User: The target is a type II toxin-antitoxin system HicB family antitoxin from a Deltaproteobacteria bacterium.

Target sequence: MRQFLYPAILTLDEKDGGYVVTFPDIPEAITQGDTVEEALSEASDCLAEAIANRIVLGLPIPEASGRVREAYMIPLPGLMAAKAALYLAIQKTEITKAELAKKLECDEKKIDLLLDPSHVSDLTEIESALAVLKQRLVVGFQEAA

Starting minibinder: MKLRFFLRFPKFSRPVYLNRYPGDEAWYLSAPGFPEVRLSGKTPEERAAEAKAFARRVEEAAQ

In silico complex, binder last:
Amino acid sequence: MRQFLYPAILTLDEKDGGYVVTFPDIPEAITQGDTVEEALSEASDCLAEAIANRIVLGLPIPEASGRVREAYMIPLPGLMAAKAALYLAIQKTEITKAELAKKLECDEKKIDLLLDPSHVSDLTEIESALAVLKQRLVVGFQEAA
Amino acid sequence: MKLRFFLRFPKFSRPVYLNRYPGDEAWYLSAPGFPEVRLSGKTPEERAAEAKAFARRVEEAAQ
């Protein structure tokens, strides 16, 4: 089971104060916040943007490291995680968008929208597409840090 | 294939990018009107500090 929960490291910025955020698994995901709370909020947005860019560019989405000491674990926002799951499921099966659209009895453009990080998609449509690919979303929740 | 990523620093208004070129494992910082700078930090944290320092220089040069 693949989870979209990535370690982020907050490093105190002695010159400007506040925290610089890095993700060991995602080199391009860099941001900052004035407080821990702001840095974690920026980390979430930064992670989502980095994953969205990788999807648009057709790049690999790195697996999250599970062994990072003193890291904050940052979840990919829910809709983006669903789109990332669909993206990975398509890569795994190597199904074409045309073949997937045929199985879903929809336009190929619908598949493009489901994968489009900037489009607000219906979660049930993403779940239907994943089901055709023999994948399903598993949802958990926990106390905020 | 050249990769180019926008760097998000909420306190700065000028665009700064992180680039990677085919056949080169190094990362480069760029901004419109500025020479590219090769990142030299040995850890993600050191490279992030370099990126923020570059973004600050770009912001200050604009005013």

How does the binder sit?

Advisor: All structures and outcomes here come from computation, with no affinity measured. The binder's L7–K11 loop lies along target strand residues I30–Q32, with R8 making a backbone hydrogen bond to T31 and a salt bridge to target E49. The binder's helix sets E45 against target I9 and A48 against I30, while K52 and R56 pair with target acids. Binder L3 touches target L59, F5 and L18 meet E28, and W27 rests on P27.

User: What does F6L/A48N do?

Advisor: It is expected to reduce affinity sharply. Binder F6 only grazes target E49, while A48 sits against I30, and the mutant cannot be placed reliably. A larger polar group may suit that hydrophobic spot poorly, but the two mutations cannot be separated.

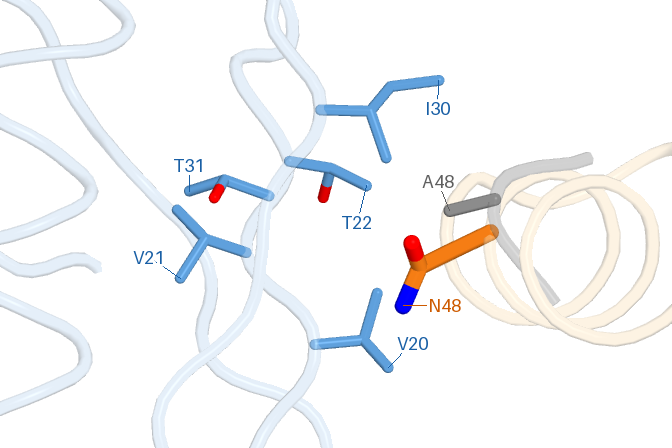
A48N overlaid on the earlier pose near target T22 and I30, with the old side chain gray, the new one orange and target residues blue. Each close-up shows one of several predicted models, with close polar atoms joined by dashes; only those that persist from model to model count as bonds in the text.

User: And R56N?

Advisor: It is predicted to be neutral. Binder R56 pairs with target D16 but also lies against the like-charged K15. Asparagine gives up both, so attraction and repulsion may roughly cancel. Binder K52 also loses its hydrogen bond to target Q32.

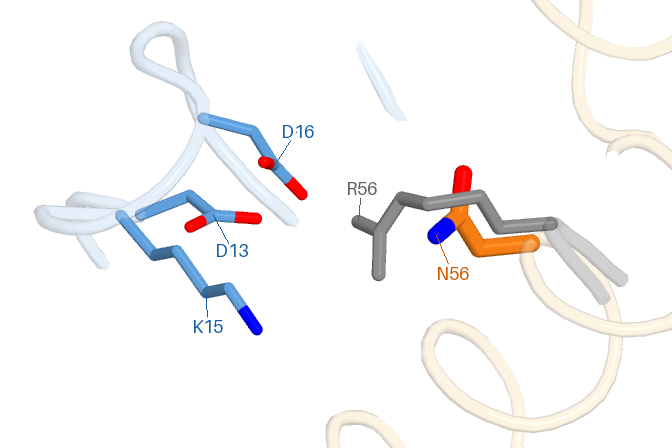
R56N beside target D13, K15 and D16.

User: What about E45N?

Advisor: The modelled interface deteriorates. Binder E45 leans on target I9, probably through its methylene groups, and the shorter asparagine may not cover it. Its own contacts are uncertain.

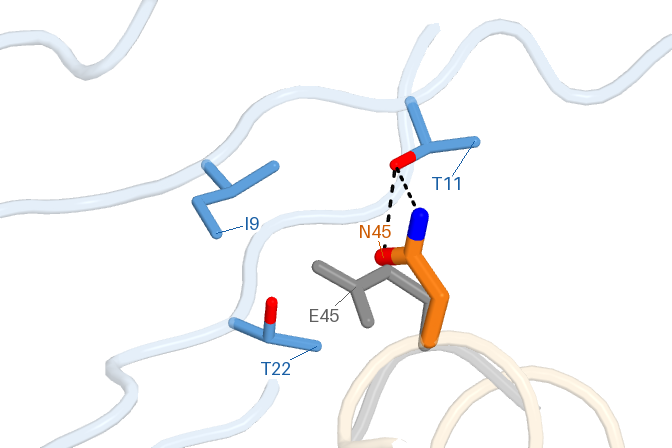
E45N beside target I9, T11 and T22.

User: How does E45V/R56Q fare?

Advisor: Predicted affinity is essentially unchanged. Binder V45 keeps target I9 and adds T11, suggesting that nonpolar contact matters more here than charge. Binder Q56 merely brushes target D16, P44 gains P24, and K52 loses its bond to Q32.

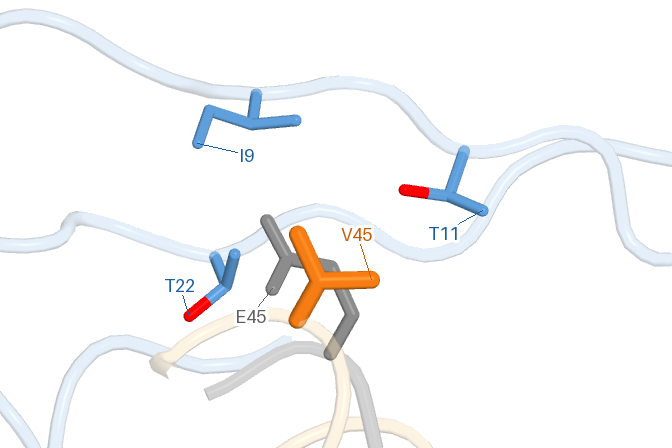
E45V beside target I9, T11 and T22.

User: What happens with W27A?

Advisor: It is predicted to be deleterious, and the pose becomes uncertain. Binder W27 lies on target P27. Aromatic rings stack well on proline, and a methyl group probably cannot replace that surface.

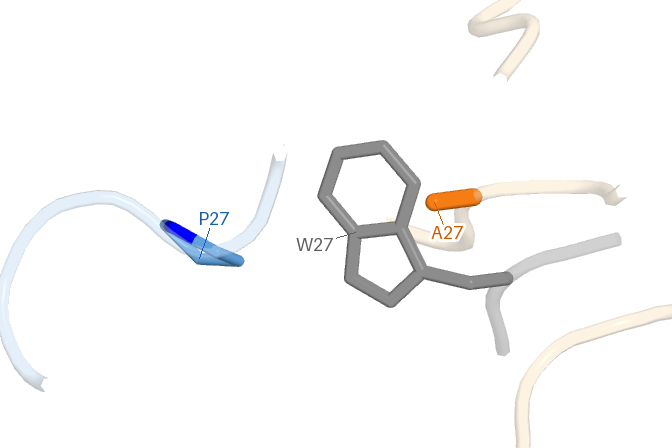
W27A beside target P27.

User: And F9A/K11E?

Advisor: The modelled interface deteriorates severely, leaving no dependable pose. Binder F9 covers target I30 and Q32, while K11 touches Q32 and pairs with D34. The pair removes a ring and puts an acid near an acid, and either could be responsible.

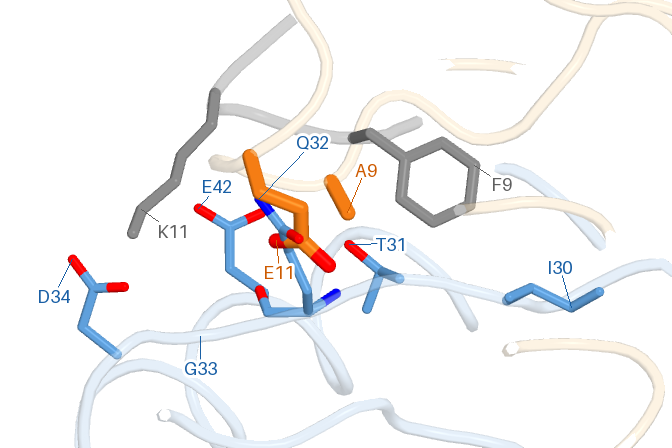
F9A/K11E overlaid on the earlier pose near target I30, Q32 and D34.

User: What does P44Y do?

Advisor: It is expected to reduce affinity. Binder P44, in the helix, makes only slight contact with target T22. Tyrosine may be too bulky there, though the prediction is too unsure to show a clash.

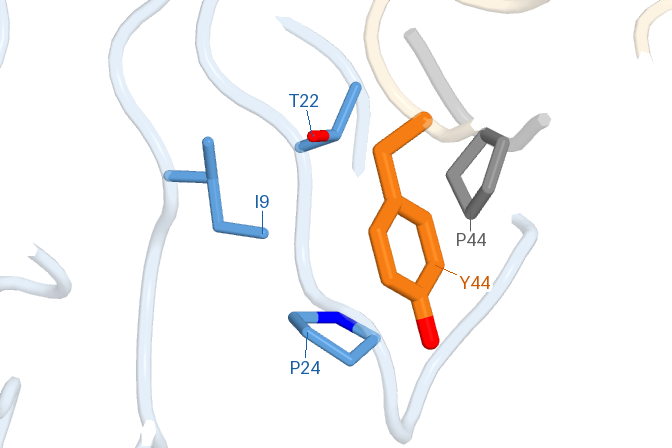
P44Y beside target I9, T22 and P24.

User: How about A48V/R56N?

Advisor: The pair is predicted to be deleterious, with an unresolved binding mode. Since R56N alone is neutral, suspicion falls on A48V. Alanine fits against target I30, where a branched side chain may lack room.

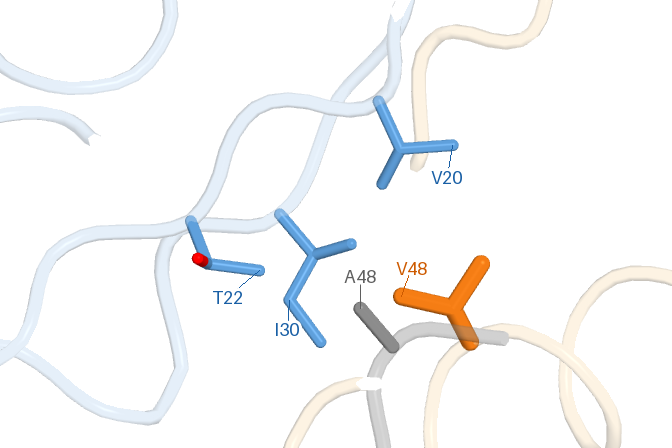
A48V beside target V20, T22 and I30.

User: And L7H/A48F?

Advisor: The modelled interface deteriorates. Both original binder residues contact target I30, and neither replacement can be located with confidence. Added polarity at 7 or bulk at 48 could explain it.

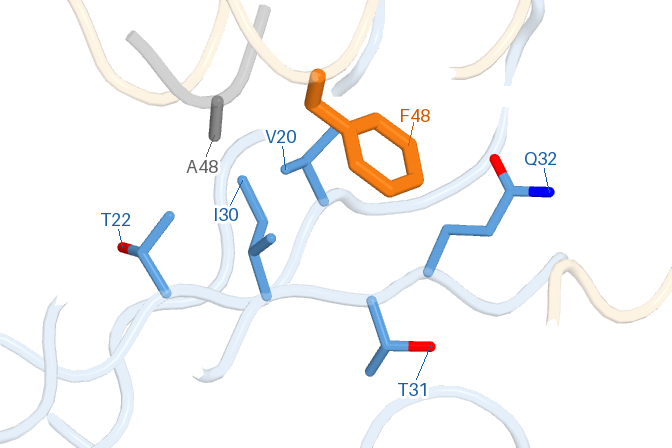
A48F beside target V20, I30 and Q32.

User: What about E45D?

Advisor: Lower affinity is expected, and the docking is uncertain. Aspartate keeps the charge but is one methylene shorter, supporting the inference that position 45 contributes by covering target I9.

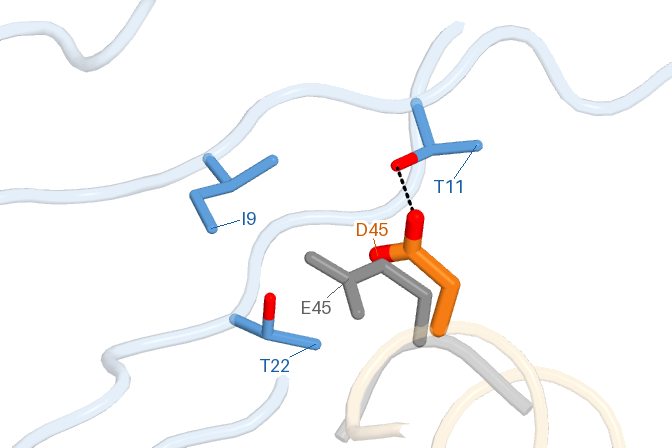
E45D beside target I9, T11 and T22.

User: How does L7F/K52V fare?

Advisor: It is predicted to be neutral. Binder F7 only skims target E28 and I30. V52 trades lysine's salt bridges to target D13 and D16, and its bond to Q32, for hydrophobic contact with V20. Binder W27 gains target E28, while E45 loses I9.

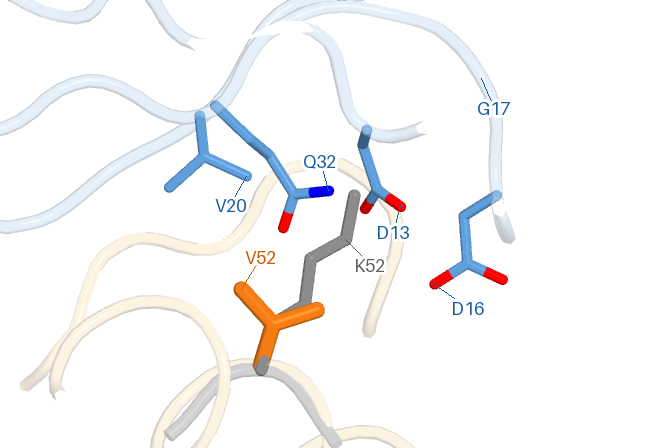
K52V beside target D13, D16, V20 and Q32.

User: And E45S/A48E?

Advisor: A large loss of affinity is predicted, without a trustworthy pose. Serine probably falls short of target I9, and glutamate brings bulk and charge toward I30. Their individual shares are unknown.

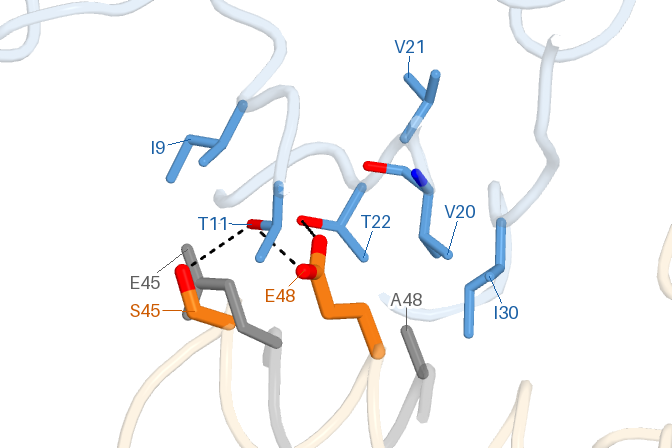
E45S/A48E beside target I9, T22 and I30.

User: What does L7M do?

Advisor: The modelled interface deteriorates. Methionine is still hydrophobic, so leucine's branched shape may be what suits target I30, although the mutant's placement is unclear.

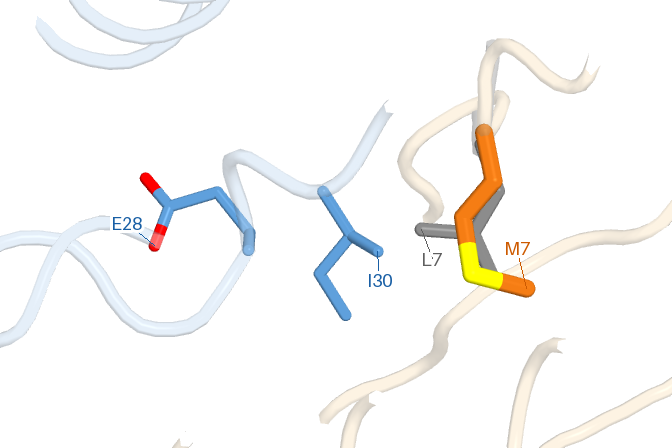
L7M beside target E28 and I30.

User: And L7F alone?

Advisor: It is predicted to be deleterious, with its contacts undefined. The ring may fit target I30 less well than leucine. Because L7F/K52V is neutral, K52V appears to compensate in that pair.

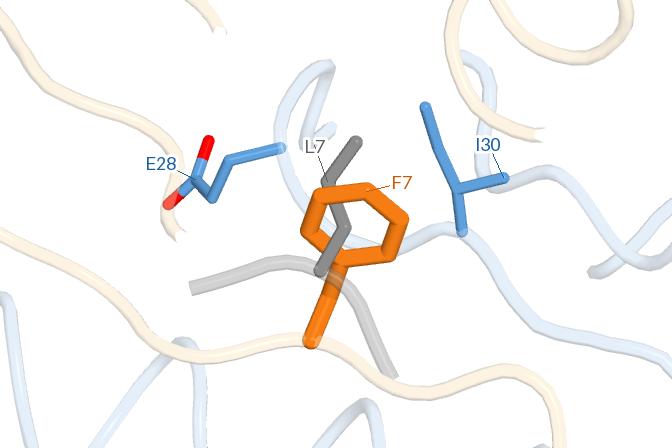
L7F beside target E28 and I30.

User: What happens with R8L?

Advisor: Expected affinity falls steeply, and no firm pose emerges. Leucine could in principle keep the backbone bond to target T31, but it cannot form a salt bridge with E49. That acidic patch probably needs a positive partner.

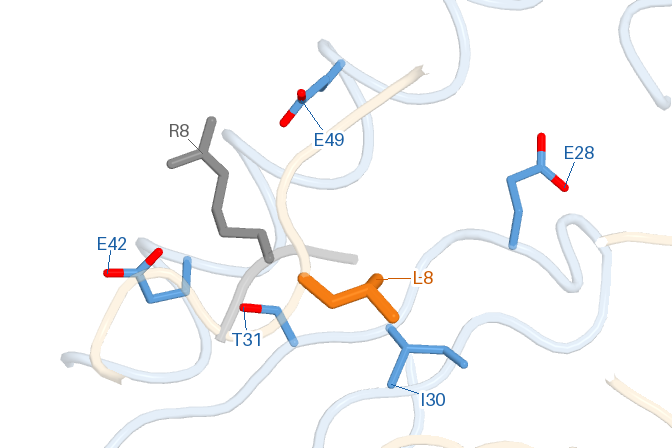
R8L beside target T31, E42 and E49.

User: How about L7M/E45K?

Advisor: It is expected to reduce affinity. The mutations alter the binder's contacts with target I30 and I9, and the resulting arrangement is uncertain. L7M is already unfavorable alone, so this says little about lysine.

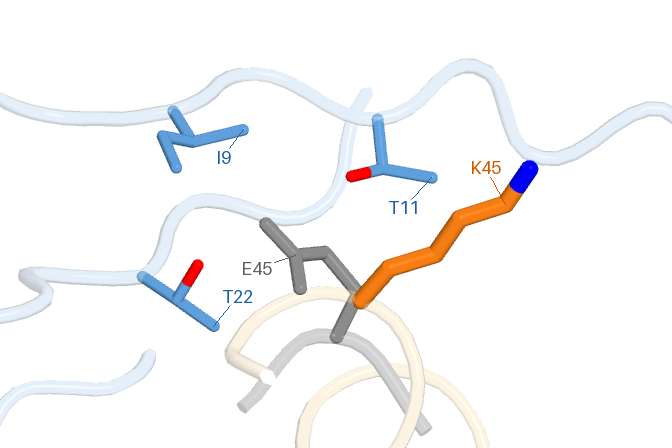
E45K beside target I9, T11 and T22.

User: What does L29V do?

Advisor: The modelled interface improves greatly, and this design becomes the current lead. Neither leucine nor valine, in the binder's third strand, makes lasting contact with the target. Nearby binder W27 gains target E28, but it does so in the neutral L7F/K52V too, so the contacts do not explain the gain. Valine may settle the binder's own sheet.

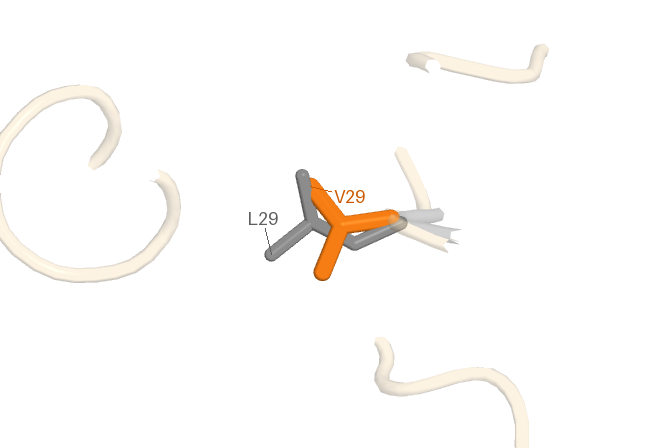
L29V, with no target residue close enough to draw.

User: And F5Q on the current lead?

Advisor: It is expected to enhance affinity and is carried forward with L29V. In the lead, first-strand F5 contacts target E28, N53 and L57. Glutamine keeps E28, trades L57 for A50 and hydrogen-bonds to N53, so an amide seems to suit this partly polar site. Binder R4 adds a backbone bond to N53, and L3 gains target E28 and R54, while K11 loses its packing against Q32.

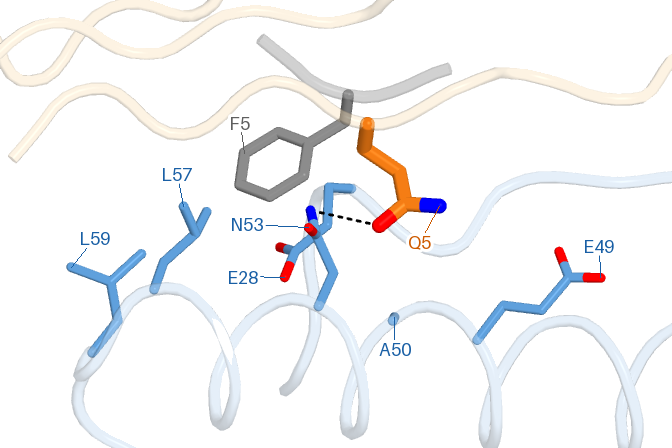
F5Q beside target E28, A50, N53 and L57.

User: What about adding P44D/K52L?

Advisor: The pair is predicted to be beneficial and joins the current lead. Binder D44 contacts target T22, as proline does in the preceding design. L52 gives up lysine's bonds to target D13, D16 and Q32 to rest on V20, echoing K52V, though neither mutation is isolated here. Binder K11 regains Q32 but loses its D34 salt bridge, L3 loses R54, and L18 loses I30.

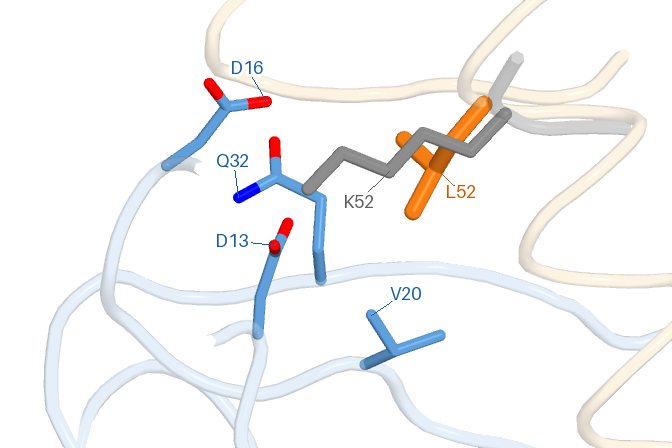
K52L beside target D13, D16, V20 and Q32.

User: Which design is best overall?

Advisor: F5Q/L29V/P44D/K52L, whose modelled interface is confident and far better than the starting one.

Final sequence: MKLRQFLRFPKFSRPVYLNRYPGDEAWYVSAPGFPEVRLSGKTDEERAAEALAFARRVEEAAQ

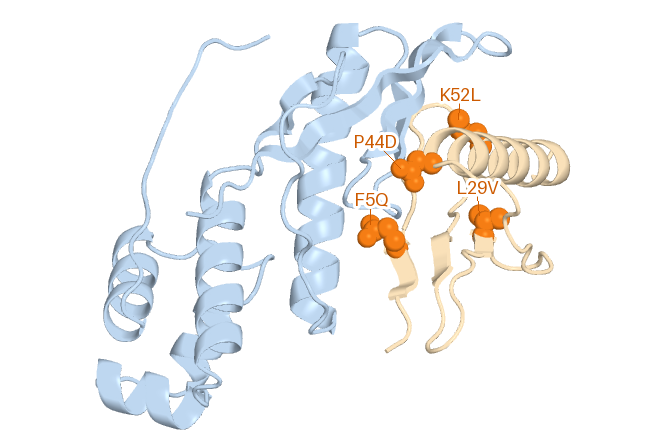
The final complex, with the target pale blue, the binder pale orange and the mutated side chains as orange spheres.

User: What does this target want from a binder?

Advisor: The predictions favor a loop hydrogen-bonded to the backbone-facing stretch at target T31 and Q32, with binder R8 pairing with target E42 and E49, and F9 covering I30. They also favor an aromatic at binder 27 over target P27, glutamine at 5 for target N53, and valine at 29 behind the interface.

Along the binder's helix, they favor alanine at 48 and enough nonpolar surface at 45 for target I9, although that contact is absent from the final model. Leucine at 52 against target V20 is favored together with D44, and the salt bridges from 52 and 56 appear dispensable.

The predictions argue against removing the charge at 8 or the ring at 27, tyrosine at 44, short polar residues at 45, and methionine or phenylalanine alone at 7. Enlarging 48 and making F9A/K11E also look unfavorable, though that evidence comes only from paired mutations.